Scientist: A phenylalanine sits among the helices of this site on RsbW, a serine-protein kinase from Sporomusa. What does a minibinder need to fit around it?

The target sequence is: MVKKQMILKNNLDELEKLSANLEEFFEENDIAPKILFQVNLVLDELVTNIISYAYPDGLVHEMLIEISFADSTINLTVSDDGVAFDPTTIPEPDLNQSAEERELGGLGIYFVRQNMDCMEYQRLDGRNILFLQKVVGS

The starting binder, 86 residues long, is: MIKNYTLEIEVVVDGEKITLIAELIIEVDKEEGTAKVDAEIAGNDDFKVIVQMALYERETNTVSIQGRVLYDGKSFLILEEGIKLN

Predicted structure:
Amino acid sequence: MVKKQMILKNNLDELEKLSANLEEFFEENDIAPKILFQVNLVLDELVTNIISYAYPDGLVHEMLIEISFADSTINLTVSDDGVAFDPTTIPEPDLNQSAEERELGGLGIYFVRQNMDCMEYQRLDGRNILFLQKVVGS
Amino acid sequence: MIKNYTLEIEVVVDGEKITLIAELIIEVDKEEGTAKVDAEIAGNDDFKVIVQMALYERETNTVSIQGRVLYDGKSFLILEEGIKLN
Repeated sequence: MVKKQMILKNNLDELEKLSANLEEFFEENDIAPKILFQVNLVLDELVTNIISYAYPDGLVHEMLIEISFADSTINLTVSDDGVAFDPTTIPEPDLNQSAEERELGGLGIYFVRQNMDCMEYQRLDGRNILFLQKVVGS
Repeated sequence: MIKNYTLEIEVVVDGEKITLIAELIIEVDKEEGTAKVDAEIAGNDDFKVIVQMALYERETNTVSIQGRVLYDGKSFLILEEGIKLN
């Protein structure tokens, strides 16, 4: 099992850092570029939601992202100490919807459900913790 | 190989819909199986576009892209899948 942890600040400039770290991890572990594309889409949307909604105080906060790979399975953990929010409760959007839904992040949970095999949420010790899993070896 | 592609992007700013034209230059290295994409917004200097990731799929000879349009501290997702190269 190999793993990598990333600490991201709650601003949009950190999305480039996220993508760069994912690309490095996938290359080091010979994981297919299509899987990288799908995982980056998922994480980009989840992190953008945290940046947009988790910290109404407007102050600098940090998110923790952990990625691991073992037994042809990618495990992801996304954690923030923002306001309690369970993204699994977001309704699926109408796919004919306009650009407003793209901005609001409603499409984000759709992409997670389309690209990940498991998504579980918990609130623990003042943190939101979202666990995701994708089986890549079948 | 190089392909020029024009993408219409609709964004909402302050409750108003704005249609942007992004001009893409797609470069594919078929030997390596990789793609690089450069993009810019035509005729509108207030919006910036960044392509964060591009995927070439050999079986379909297509490119998919992920990116963001940036404006005034806001970002808007760009996801365009299956751009045909032939």

Colleague: That is the target's Phe37, covered by the binder's strands, with Leu41 and Phe111 nearby and the acidic Asp44 and Glu45 further along. Structures and outcomes alike are computed here, with no assay behind them. Each variant is compared with the baseline, the best design so far.

Scientist: What does V11I/I50L/R68M do?

Colleague: It is predicted to be damaging. The binder's Arg68 forms salt bridges with the target's Asp44 and Glu45 and a hydrogen bond to Thr48, all lost with methionine. That probably outweighs Leu50 settling against the target's Leu15 and Glu16, though the replacements come together. Position 11 makes no lasting contact.

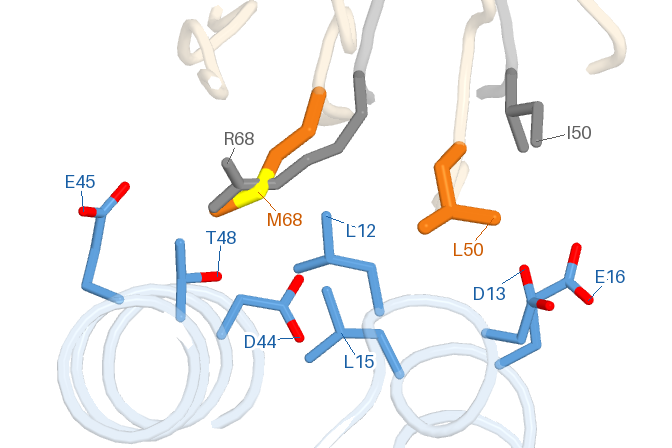
R68M and I50L near the target's Leu15, Glu16, Asp44, Glu45 and Thr48, with old side chains gray, new ones orange and target residues blue. Each close-up shows one of several predicted models, with close polar atoms joined by dashes; the description keeps to bonds found in a majority of the models.

Scientist: And K17F/R68L/L79F?

Colleague: Predicted affinity falls sharply. Leu68 keeps only the target's Leu15, Phe79 trades Phe111 for Leu41, and Phe17 finds no steady partner. The binder's Leu77 also leaves Phe111, so both lost charge pairing and disturbed packing may contribute.

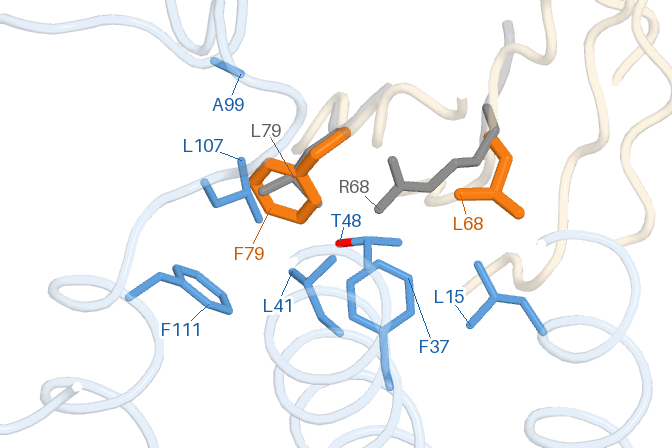
R68L and L79F with the target's Leu15, Phe37, Leu41, Thr48 and Phe111.

Scientist: What about L70E alone?

Colleague: The modelled interface improves, and this becomes the baseline. Leu70 has no stable contact, whereas Glu70 rests against the target's Leu12, and the binder's Gln52 gains hydrogen bonds to Ser19 and the Leu15 backbone. Those gains may help, but the explanation is incomplete: Glu70 lies near the like-charged Asp13, and Arg68 loses its bridges to Asp44 and Glu45.

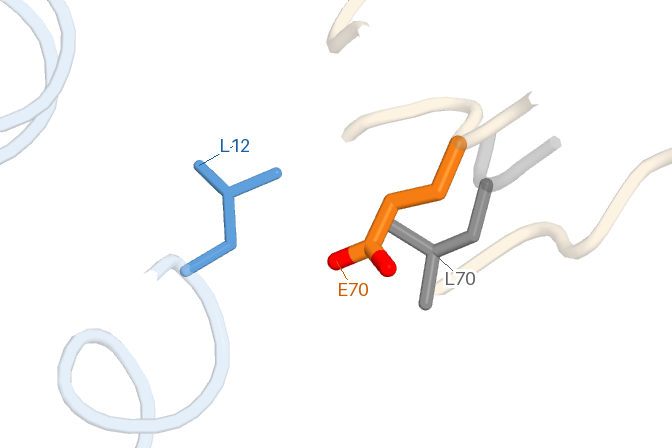
L70E beside the target's Leu12.

Scientist: How does T34I/Q52R/Y71K compare?

Colleague: It is predicted to be advantageous, and all three replacements carry forward. Arg52 gives up glutamine's hydrogen bonds but stays against the target's Leu15 and Ser19 and adds a salt bridge to Asp44. The binder's Arg68 swings back from around Glu16 to Asp44, Glu45 and Thr48. Positions 34 and 71 make no steady contact, so arginines meeting the acidic patch are the likeliest cause, though none is isolated.

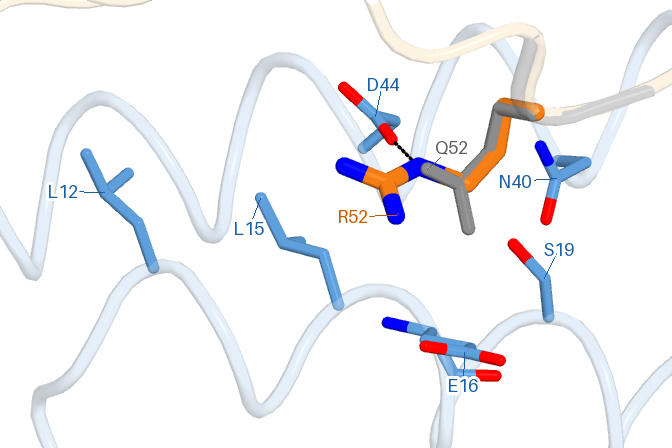
Q52R among the target's Leu15, Glu16, Ser19, Asn40 and Asp44.

Scientist: What happens with I9L/G33S/R58K?

Colleague: Predicted affinity holds about level, and the baseline stays. None of these positions holds onto the target, before or after.

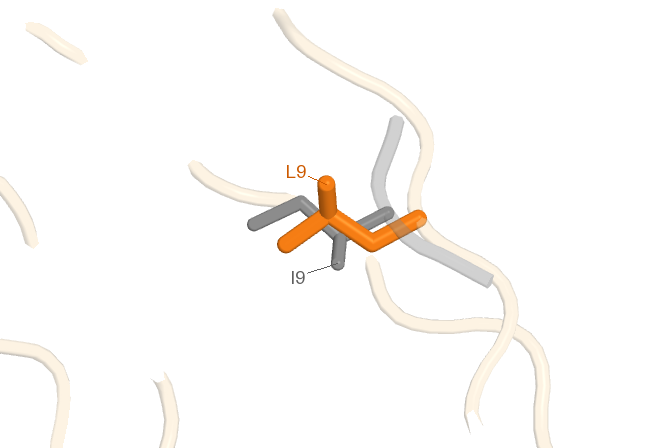
I9L, with no target residue close enough to draw.

Scientist: And G33S by itself?

Colleague: It is predicted to be tolerated. Unlike the glycine, the binder's Ser33 now touches the target's Pro33, but with no evident benefit, so it is not kept.

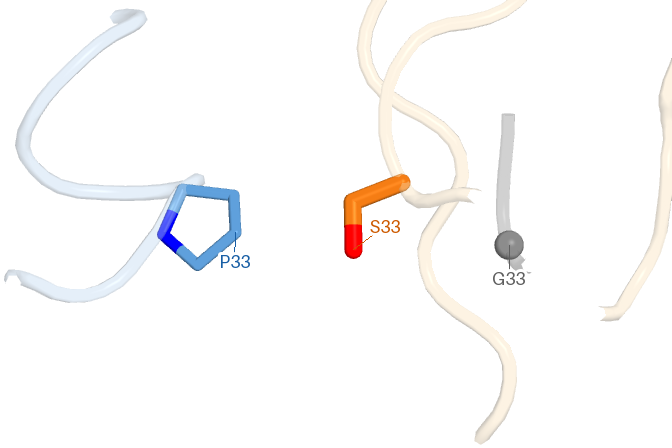
G33S by the target's Pro33, with the old binder laid onto the new pose.

Scientist: What comes of R52S/S64W/L77Y?

Colleague: The modelled interface deteriorates severely, leaving no reliable placement of the binder. Serine cannot replace Arg52's bridge to the target's Asp44. Large rings might also crowd the spots where Ser64 meets Phe37 and Leu77 meets Leu41 and Phe111, but the blame cannot be divided.

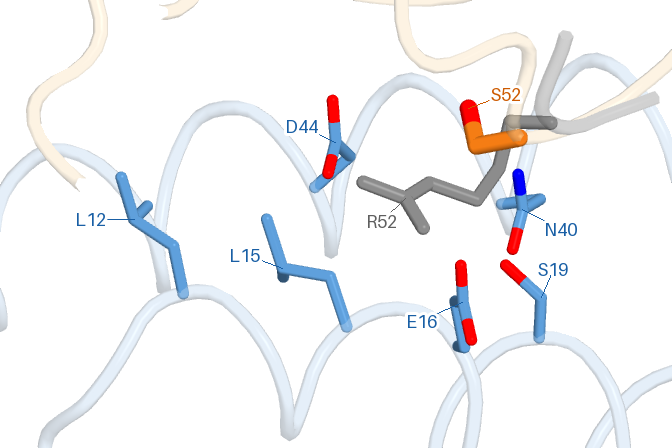
R52S with the target's Leu15, Ser19, Asn40 and Asp44.

Scientist: How about I18V/M53Y/L77V?

Colleague: Predicted affinity drops steeply. The binder's Met53 spans the target's Glu23, Leu36, Phe37 and Asn40, while tyrosine keeps just Leu36 and Phe37. The shorter Val77 loses Leu41, as does the neighbouring Leu79, and position 18 stays out of contact. Poorer coverage of the hydrophobic patch seems responsible.

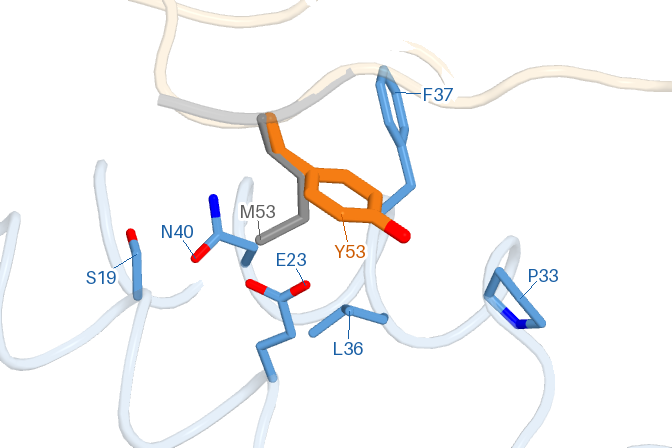
M53Y facing the target's Glu23, Leu36, Phe37 and Asn40.

Scientist: What about N4D/V12E/G33S?

Colleague: The modelled interface is essentially unchanged. The binder's Val12 only grazes the target's Glu100 and Glu103, and none of the new side chains makes a lasting contact.

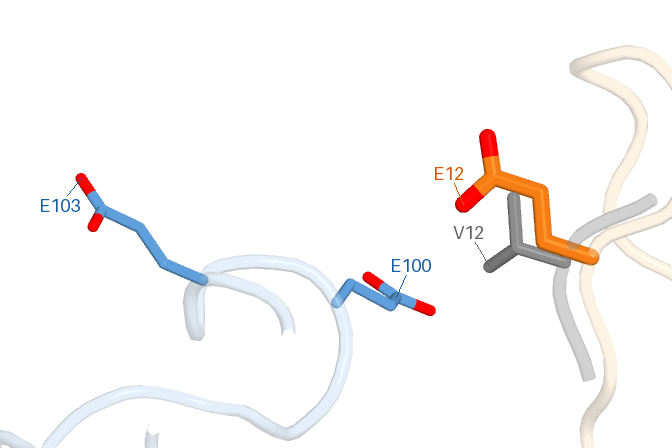
V12E near the target's Glu100 and Glu103.

Scientist: What does M53F do?

Colleague: It is predicted to be damaging. Phe53 keeps methionine's partners and adds the target's Ser19, which the binder's Arg52 loses. More contact need not mean better fit: a flexible chain probably follows this surface better than a rigid ring, consistent with the tyrosine variant.

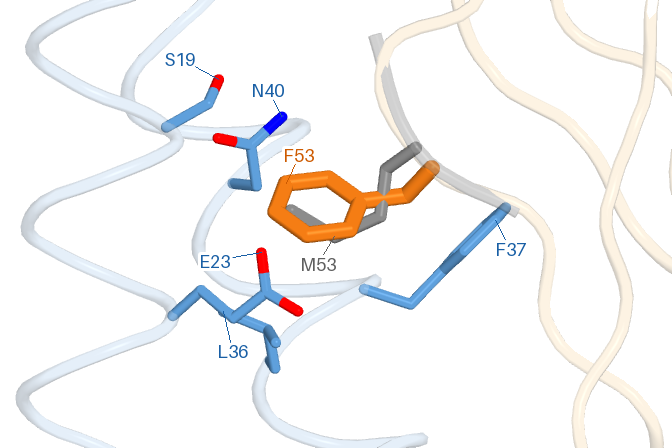
M53F against the target's Ser19, Glu23, Leu36, Phe37 and Asn40.

Scientist: And M53H/R68N/G73I?

Colleague: Predicted affinity falls a long way, and the binder has no dependable position. Histidine puts a polar ring where Met53 covers the target's Leu36 and Phe37, and the short, neutral asparagine cannot make Arg68's salt bridges. Either could matter, as could bulk at loop residue Gly73, which skims the target's Leu12.

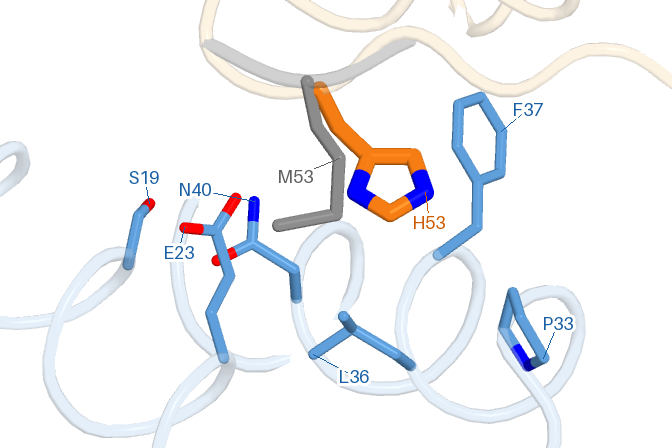
M53H near the target's Leu36, Phe37 and Asn40, with the variant laid onto the earlier design's pose.

Scientist: Where does G15S/A54L/E57R land?

Colleague: The modelled interface deteriorates. The binder's Glu57 pairs with the target's Lys34, and arginine sets like charges together instead, a plausible cause. Position 54 still only brushes Phe37, and position 15 has no steady partner. Elsewhere, Arg68 loses its hydrogen bond to Thr48, and Leu79 loses Leu41.

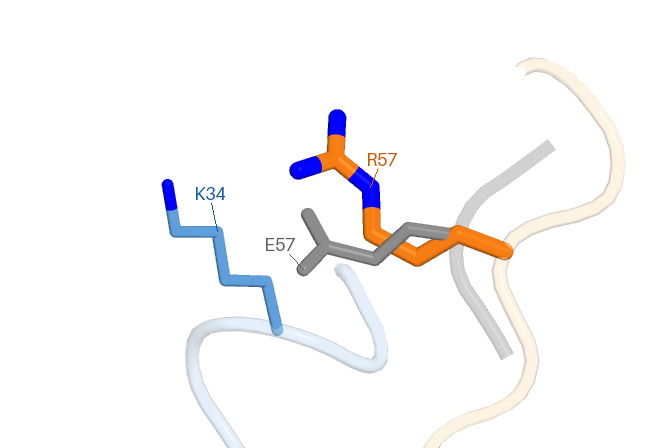
E57R beside the target's Lys34.

Scientist: What about R68E?

Colleague: It is predicted to be severely damaging. The links to the target's Asp44, Glu45 and Thr48 vanish, and the binder docks differently, with Glu68 against Leu107. This single replacement shows that the position matters, presumably because the acidic patch favors a positive charge and repels a negative one.

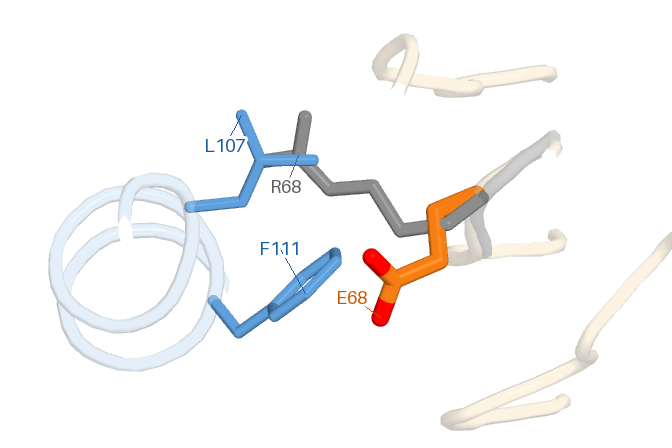
R68E with the target's Leu107 and Phe111, the old binder laid onto the new pose.

Scientist: And K17E?

Colleague: Predicted affinity hardly moves. The binder's Lys17 leans on the target's Glu100 without a salt bridge, and glutamate leans on Ala99 instead. Charge seems unimportant at this edge, and the baseline stands.

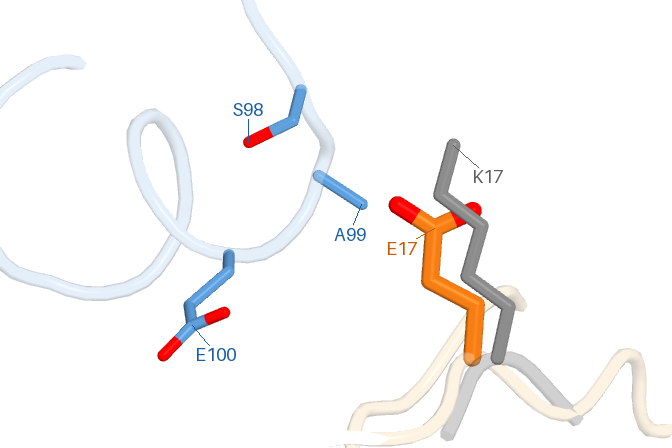
K17E near the target's Ser98, Ala99 and Glu100.

Scientist: How does R52K/L55Q/L79K fare?

Colleague: The modelled interface deteriorates greatly, with no trustworthy docking left. The binder's Leu55 covers the target's Pro33, Lys34 and Phe37, while Leu79 covers Phe37, Leu41 and Phe111. Polar replacements probably suit those surfaces poorly. Lys52 keeps the charge that pairs with Asp44, but its own effect is unknown.

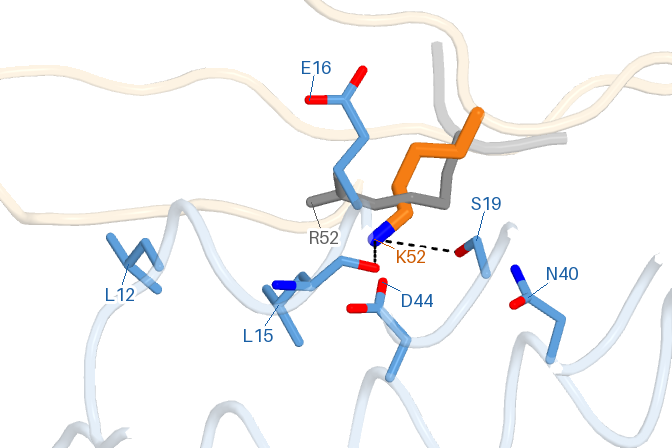
R52K with the target's Leu15, Ser19, Asn40 and Asp44.

Scientist: What about I9L alone?

Colleague: It is predicted to be neutral, as in the earlier combination. Neither side chain engages the target.

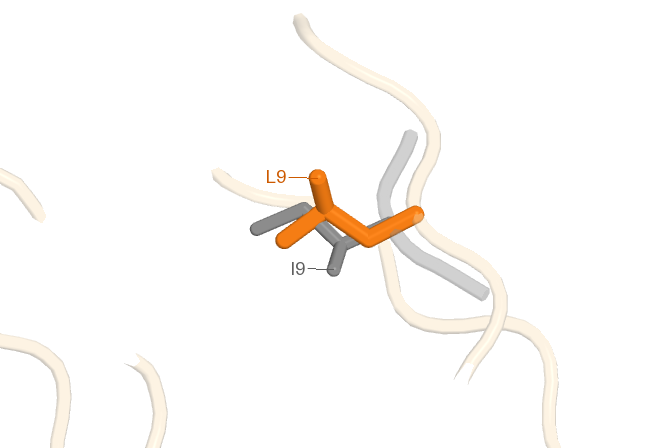
I9L, with no target residue within drawing range.

Scientist: And R52K/S64M/R68Q?

Colleague: Predicted affinity falls heavily, and the binder's placement becomes uncertain. Both arginines serving the target's Asp44 are gone, with only lysine retaining a charge, and Met64 adds bulk beside Phe37. Losing Arg68 fits the other results at that position, though all three may contribute.

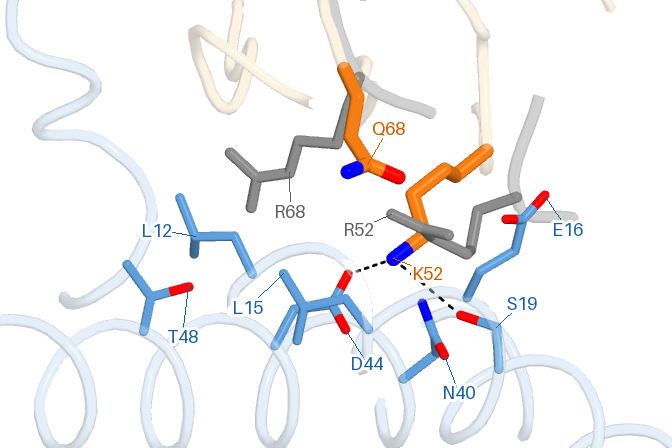
R52K and R68Q with the target's Leu15, Ser19, Asp44 and Thr48.

Scientist: What does V12E do alone?

Colleague: It is predicted to be tolerated, without a gain. Valine's faint contact with the target's Glu100 and Glu103 disappears, apparently at little cost.

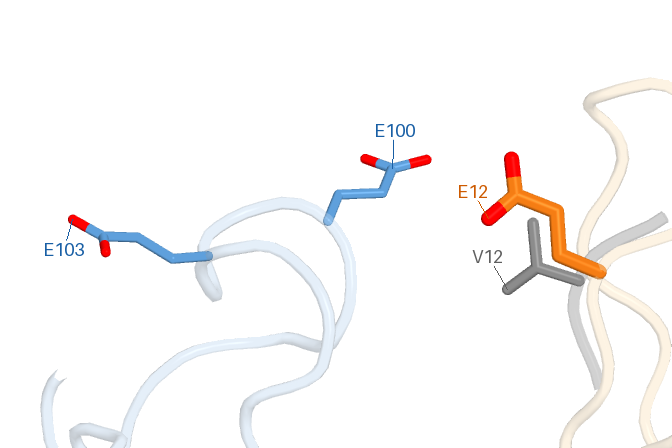
V12E beside the target's Glu100 and Glu103.

Scientist: Which design comes out best?

Colleague: The one carrying T34I/Q52R/L70E/Y71K. Its modelled interface is confident and far better than that of the start.

Its sequence is: MIKNYTLEIEVVVDGEKITLIAELIIEVDKEEGIAKVDAEIAGNDDFKVIVRMALYERETNTVSIQGRVEKDGKSFLILEEGIKLN

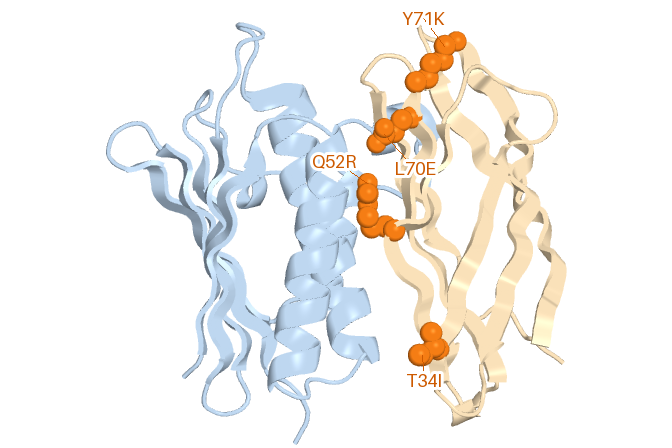
The whole final complex, with the target pale blue, the binder pale orange and side chains that differ from the start as orange spheres.

Scientist: So what does this target want from a binder?

Colleague: The predictions favor a strand surface with hydrophobic packing flanked by matching charges. The binder's Met53, Leu55, Leu77 and Leu79 cover the target's patch around Phe37, Leu41 and Phe111, with flexible methionine preferred at 53. A small Ser64 sits against Phe37, and Gln66, never replaced, hydrogen-bonds to Asn40 and the nearby backbone.

On the flanks, they favor arginine at binder positions 68 and 52 for the target's acidic patch, glutamate at 57 for Lys34, and glutamate at 70 beside Leu12. The evidence is clearest for 68, 53 and 70, each changed alone.

They disfavor removing or reversing the charge at 68 and putting rings at 53. Less certainly, since those replacements come in groups, they disfavor a positive charge at 57, bulk at 64, and polar, shorter or aromatic substitutes for the interface leucines. The replacements at binder positions 9, 12, 17 and 33 make little predicted difference.